# Tuning a nanobody against S-ribosylhomocysteine lyase

The nanobody covers a patch of helices and adjoining loops on S-ribosylhomocysteine lyase from *Borreliella afzelii*. All structures and outcomes here come from comparing computed models, not from measurement.

Target sequence: MKKITSFTIDHTKLNPGIYVSRKDTFENVIFTTIDIRIKAPNIEPIIENAAIHTIEHIGATLLRNNEVWAEKIVYFGPMGCRTGFYLIIFGNYESKDLIDLISWLFSEIVNFSEPIPGASHKECGNYKEHNLDMAKYESSKYLQILNNIKEENLKYP

Starting nanobody: ELQLVESGGGLVQAGGSLTVSCAASGFILDLFSSGWSRQAPGKERELVAYISSSGTTAYEDTVKGRFTISRDNAKNTLYLQMNSLKPEDTAMYYCARVYNPYGNYAYWGQGTQVTVSG

This is the structural model for those sequences.
């Protein structure tokens, strides 16, 4: 089997940050897939399931209600390795173009004080697995990295 | 630690000009969107000038053509050149890191007072 693009990246050298994972073109529509890398892979503890699930619910809700970006959001969801999230957006973007959106997103999660969106047993496939406090904790740590972001946090090694 | 420190405010006569500046420390200014907001007594804070990380600018309608936002990336400093000042421009002016041009603020400084007389 051929290696997919994400398996060609040296995860032992990957810092938390914002990366363009890939760009796809289909029938003249360009999609940009953003790697929202919250944890240094294989170095830092992964995000616990309940926290990542809560970030997903709040994050997807916030992104699809953002005044600037809502119509461009295709997908927001966790990585299987639980070190980050993928964001797929319509358009041709670089990592730098997403710093404001992603900084806003995690700032909103840190300050979130409402019930977790879509967390009822009718709305959610695993409604008991949520943890807002840990979602805020992980978000606040990532936001500190975003506030000091450098080139090494924006381009794959 | 993240800081935004404004300077250059003062008293100026109507029709005059003034430049205010903002020294940023603890982050790289040109990786983020920035702006200048102002707040007059009894008024809500309003974003009057915006510059994106890519250099795209936007202005509130009442200051268009009179105010110019710019930055010096080597000095990590944001500027607002204010020309043709009016008494209505009297306000505390805040340098801000913003998420978008609609006044969604991440941080702002302590402000510098601009007073337009006459």
């Amino acid at each position: 089997m051929k290696k997919i693009t994400s398996f060609t990246i040296d995860h032992t050298k990957l810092n938390p940050g914002i990366y363009v994972s890939r760009k796809d073109t289909f029938e003249n529509v360009i999609f940009t897939t953003i790697d929202i890398r919250i944890k240094a892979p294989n170095i830092e503890p992964i995000i616990e399931n309940a926290a990542i699930h809560t970030i997903e619910h709040i994050g997807a809700t916030l992104l699809r209600n953002n005044e600037v970006w809502a119509e461009k959001i295709v997908y927001f969801g966790p990585m299987g390795c639980r070190t980050g999230f993928y964001l797929i957006i319509f358009g041709n973007y670089e990592s730098k173009d997403l710093i404001d959106l992603i900084s806003w997103l995690f700032s909103e999660i840190v300050n979130f004080s409402e019930p977790i969106p879509g967390a009822s047993h009718k709305e959610c496939g695993n409604y008991k697995e949520h943890n807002l406090d840990m979602a805020k904790y992980e978000s606040s740590k990532y936001l500190q990295i975003l506030n000091n972001i450098k080139e090494e946090n924006l381009k794959y090694p | 630690e993240l800081q935004l420190v404004e300077s250059g405010g003062g008293l100026v006569q109507a029709g005059g000009s003034l430049t205010v500046s903002c020294a940023a420390s603890g982050f790289i200014l040109d990786l983020f969107s920035s702006g200048w907001s102002r707040q007059a007594p009894g008024k809500e804070r309003e974003l009057v000038a915006y510059i994106s990380s890519s250099g795209t600018t936007a202005y509130e309608d009442t200051v268009k053509g009179r105010f110019t936002i710019s930055r010096d990336n080597a000095k990590n400093t944001l500027y607002l050149q204010m020309n043709s000042l009016k008494p209505e421009d009297t306000a505390m002016y805040y340098c801000a890191r913003v998420y978008n041009p609609y006044g969604n603020y991440a941080y702002w400084g302590q402000g510098t007072q601009v007073t337009v007389s006459g």

Numbering is sequential along each chain, not by an antibody scheme. Each variant is built from and compared with the running best, initially the starting design.

## S53Y and R97S

What's the verdict on S53Y with R97S? Unfavourable, with far weaker predicted binding. In the starting binder, Ser53 in CDR2 grazes target Lys96, while Arg97 in CDR3 hydrogen-bonds to target Ser103 and Asn147. The variant cannot be placed reliably and is dropped. Serine may be too short to replace arginine, though either mutation could be responsible.

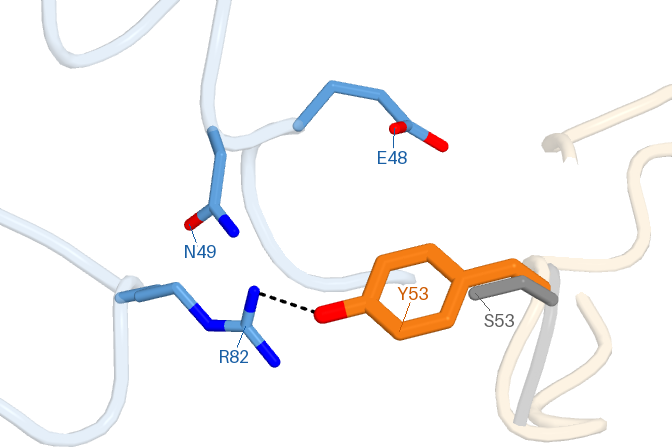
S53Y near target Glu48, Asn49 and Arg82, with the old binder laid onto the new pose (old side chain gray, new orange, target residues blue). Throughout, dashed lines are the polar contacts of just the one model drawn; the text follows the consensus of the predictions, so the two can differ.

## D30S and L31F

How would you describe the impact of D30S and L31F on binding? Positive, the prediction suggests. Binder position 30 makes no stable contact before or after. Leu31 rests against target Ile99, whereas Phe31 also reaches Lys96, Ile149, Lys150, Glu151 and Leu154. The larger ring probably fills this space better, although D30S may contribute. This variant becomes the running best.

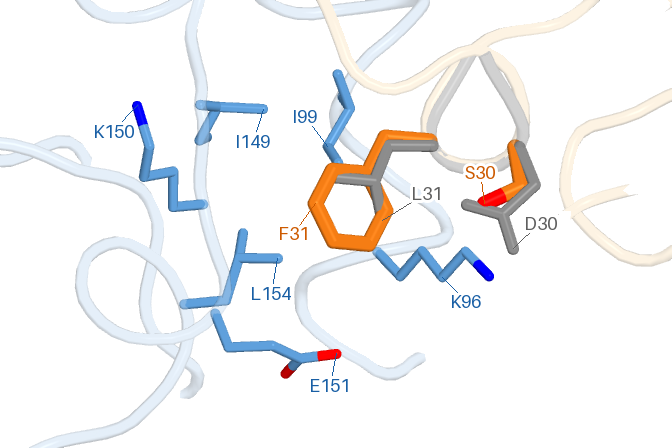
L31F and D30S, with target Lys96, Ile99, Ile149, Lys150, Glu151 and Leu154.

## F32Y and Y99H

Does the binder attach better after F32Y and Y99H? No, it is predicted to attach less well. Binder Phe32 lies against target Ile99, Asn147 and Ile149; Tyr32 keeps the Ile99 contact and hydrogen-bonds to the target backbone from Leu146 to Ile149. His99, like Tyr99, meets target Ser103 and Trp104, while other contacts around target Asn147 and Asn148 rearrange. Histidine's smaller, more polar ring may cost more than the new bonds return. The pair is set aside.

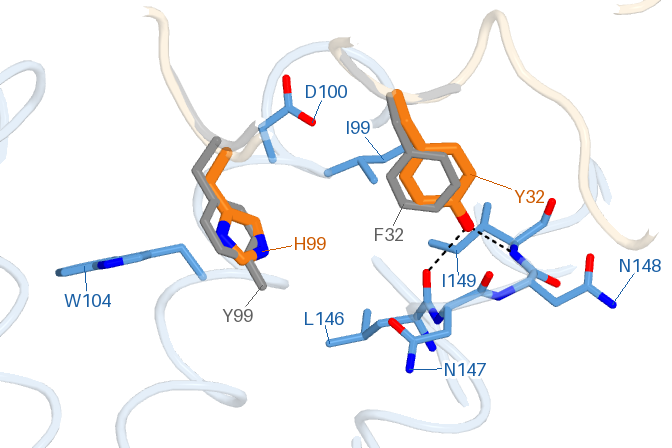
F32Y and Y99H, with target Ile99, Asp100, Trp104 and Leu146 to Ile149.

## G26H and Y99N

What's the verdict on G26H with Y99N? Strongly unfavourable for predicted binding. Binder Gly26 skims target Asn147 and Asn148, and Tyr99 leans on target Ser103 and Trp104. The variant has no dependable pose and is discarded. Losing the aromatic ring at 99 or crowding position 26 could explain this.

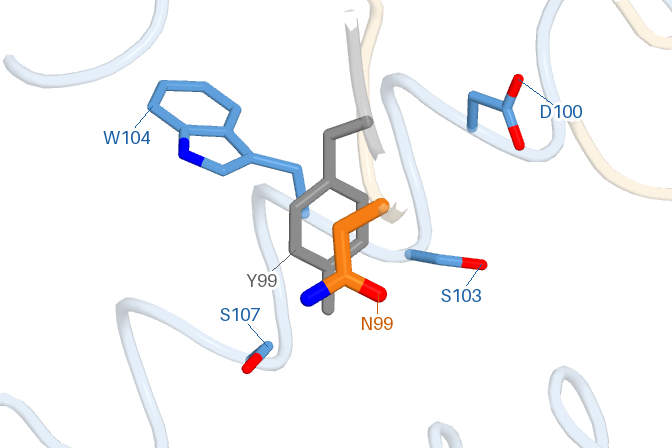
Y99N, with target Asp100, Ser103, Trp104 and Ser107.

## F31L and Y102R

How would you describe the impact of F31L and Y102R? Very negative, according to the model. Of Phe31's broad set of target partners, Leu31 retains only Ile149. Binder Arg102 forms a salt bridge with target Glu67 but loses tyrosine's contact with Val68. The charge pair apparently cannot repay the lost packing, so the running best stands.

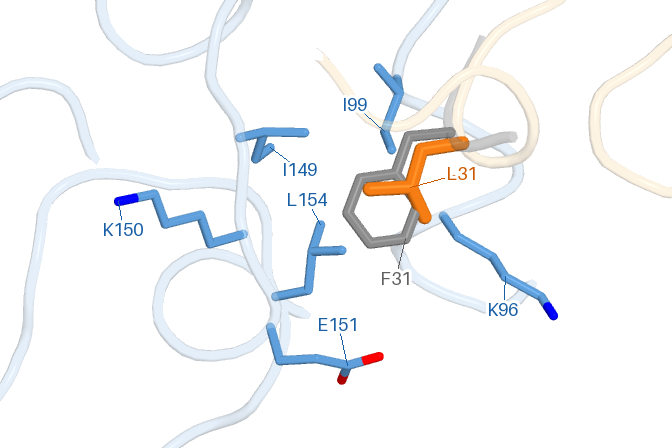
F31L, with target Lys96, Ile99, Ile149, Lys150, Glu151 and Leu154.

## R97S and Y102H

Do R97S and Y102H help the binder attach? No, it is expected to attach far less well. In the running best, Arg97 hydrogen-bonds to target Asn147, and Tyr102 covers target Glu67 and Val68. The variant finds no convincing placement and is dropped. The earlier variant with R97S behaves the same way, which suggests that the arginine matters without isolating it.

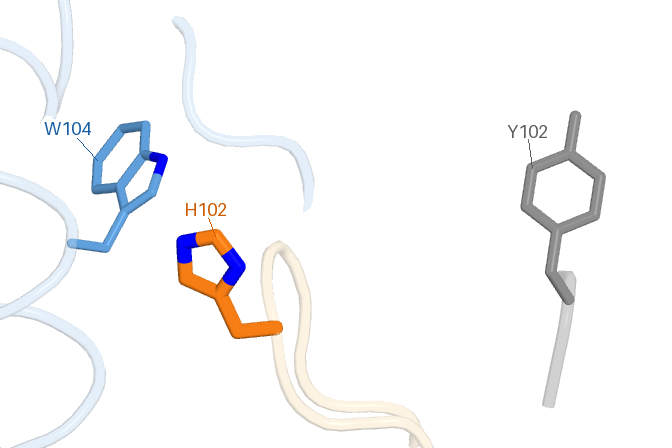
Y102H near target Trp104, with the old binder laid onto the new pose.

## S33H and S53E

What's the verdict on S33H with S53E? Unfavourable: computed binding is much weaker. Binder Ser33 hydrogen-bonds to target Asp100 through both backbone and side chain, while Ser53 only brushes target Lys96. Histidine may be too bulky for that close pairing with Asp100, but the new pose is too uncertain to tell. Neither mutation is kept.

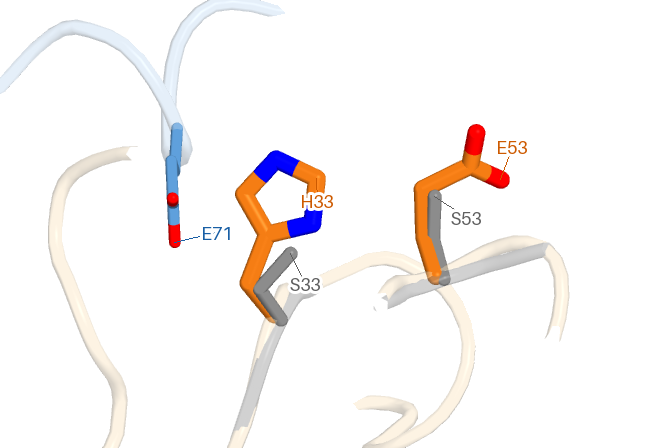
S33H and S53E near target Glu71, with the old binder laid onto the new pose.

## Y99H and Y102F

What impact do Y99H and Y102F have on binding? A strongly negative one, by prediction. Binder His99 keeps target Ser103 and Trp104 as partners and adds hydrogen bonds to the backbone of Asp100 and Trp104. Phe102 still meets target Glu67 and Val68. These contacts do not explain the drop, though every variant replacing Tyr99 has fared worse. The running best stays.

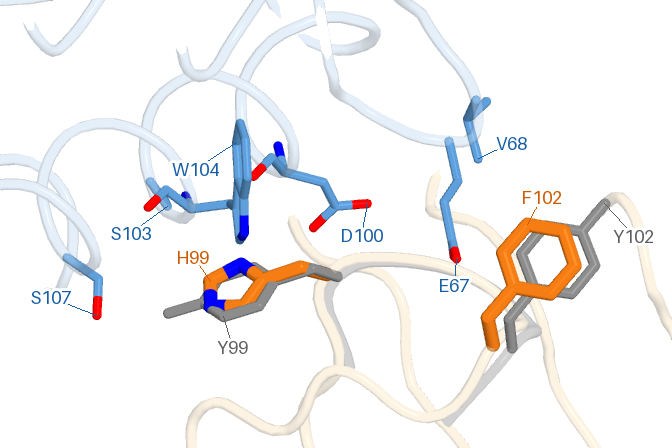
Y99H and Y102F, with target Glu67, Val68, Asp100, Ser103, Trp104 and Ser107.

## G26A and S53Y

Does the binder attach better with G26A and S53Y? No, about as before in the model. Binder Ala26, like glycine, only skims target Asn147 and Asn148. Tyr53 reaches further than serine, resting on target Lys96 and Asp97 and hydrogen-bonding to the latter. The extra contacts bring no net gain, and the pair is left behind.

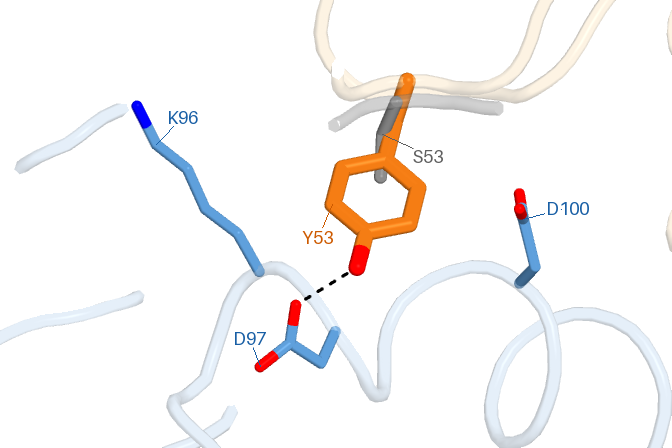
S53Y, with target Lys96, Asp97 and Asp100.

## F32Y and N104V

What's the verdict on F32Y with N104V? Favourable: predicted binding improves. Binder Tyr32 again adds hydrogen bonds to the target backbone from Leu146 to Ile149, which phenylalanine's ring, lacking a hydroxyl, cannot offer. Binder Gly26 and Phe27 also engage target Asn148, while position 104 grazes target Trp104 either way. Tyr32 is the likelier contributor, hinting that Y99H masked its benefit earlier. Both mutations join the running best.

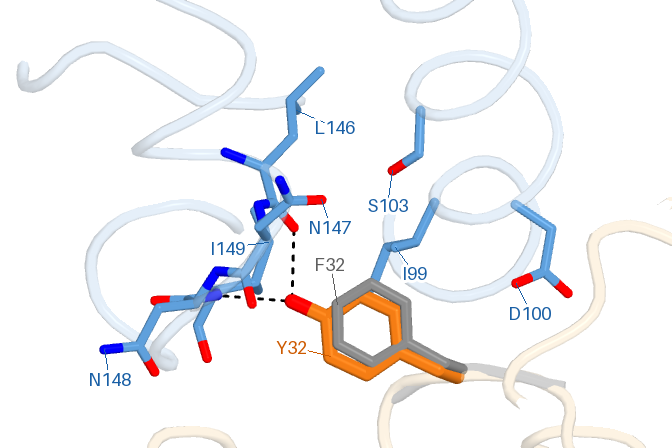
F32Y, with target Ile99, Asp100, Ser103 and Leu146 to Ile149.

## F27Y and Y102K

How would you describe the impact of F27Y and Y102K? Negligible, going by the prediction. Either ring at binder position 27 sits against target Asn148. Lys102 trades tyrosine's contact with target Val68 for a salt bridge with Glu67, and binder Phe31 loses touch with target Lys96 and Leu154. Gains and losses may cancel, and neither mutation is retained.

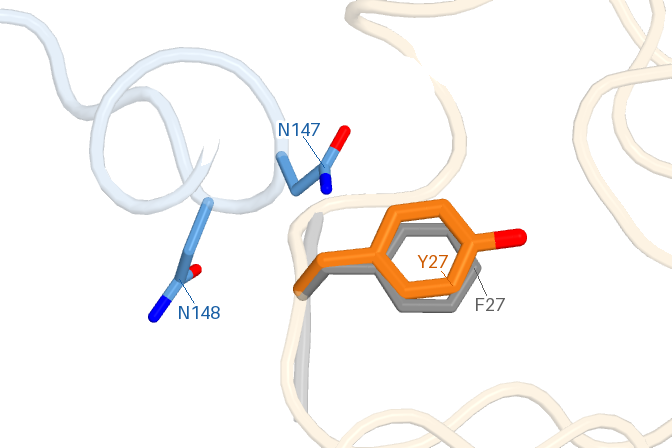
F27Y, with target Asn147 and Asn148.

## S34T and A58E

Is attachment better after S34T and A58E? No, it is predicted to stay much the same. Binder positions 34 in CDR1 and 58 in CDR2 have no lasting target contact before or after, which fits the result. The running best is unchanged.

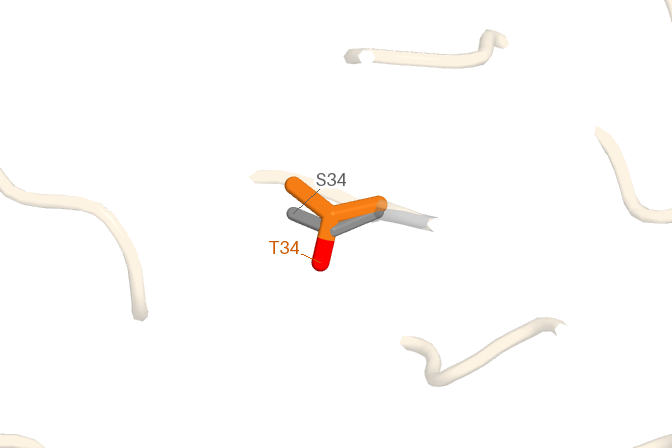
S34T, with no target residue close enough to draw.

## S34T and T57V

What's the verdict on S34T with T57V? Neutral, with modelled binding about the same. Neither position engages the target steadily in either form. Elsewhere, binder Tyr32 gains packing against target Ile149, and Arg97 loses its hydrogen bond to target Asn147. The pair is not carried forward.

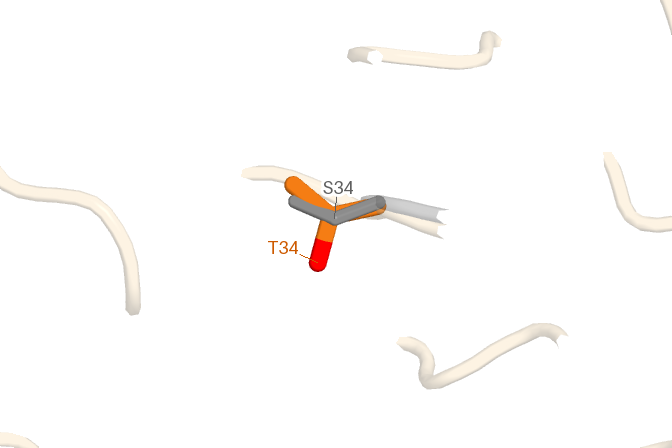
S34T, with no target residue near enough to show.

## A58E and Y107S

How would you describe the impact of A58E and Y107S? Positive for predicted binding. Neither binder position has a stable target contact before or after, so contacts do not explain the gain. A58E makes little difference alongside S34T, which points tentatively to Y107S in CDR3. Both A58E and Y107S are kept.

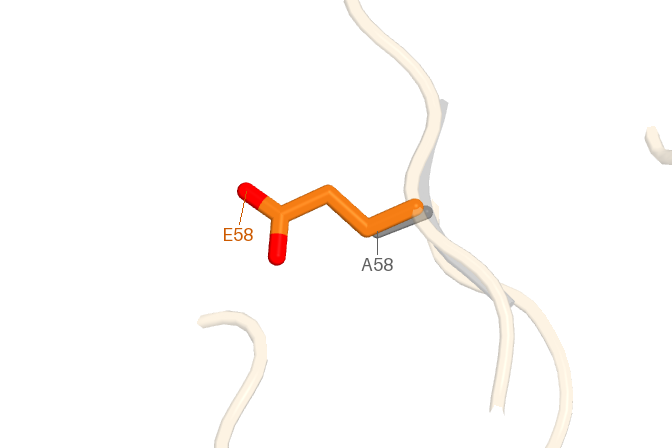
A58E, with no target residue close enough to appear.

## What this target wants from a binder

The overall best carries D30S, L31F, F32Y, A58E, N104V and Y107S. It is predicted to bind far better than the starting design, with a confidently modelled interface.

Final nanobody: ELQLVESGGGLVQAGGSLTVSCAASGFILSFYSSGWSRQAPGKERELVAYISSSGTTEYEDTVKGRFTISRDNAKNTLYLQMNSLKPEDTAMYYCARVYNPYGVYASWGQGTQVTVSG

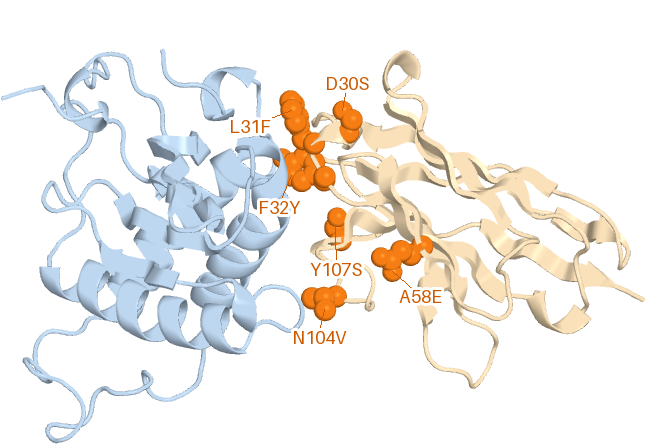
The final complex, with the target pale blue, the binder pale orange and side chains that differ from the start as orange spheres.

In CDR1, the predictions favour a large hydrophobic ring, Phe31, among target Ile99, Ile149 and Leu154. Beside it, Tyr32 offers a hydroxyl to the target backbone from Leu146 to Ile149, and small, polar Ser33 pairs with target Asp100.

In CDR3, they favour the long hydrogen-bond donor Arg97 reaching target Ser103 and Asn147, and aromatic Tyr99 against target Ser103 and Trp104. Tyr102 suits target Glu67 and Val68, although lysine appears tolerable there.

Because the mutations come in pairs, individual effects remain inferences. Still, the predictions argue against shrinking binder positions 31, 97 or 99, enlarging position 33, or assuming that an extra hydrogen bond or salt bridge will improve a design.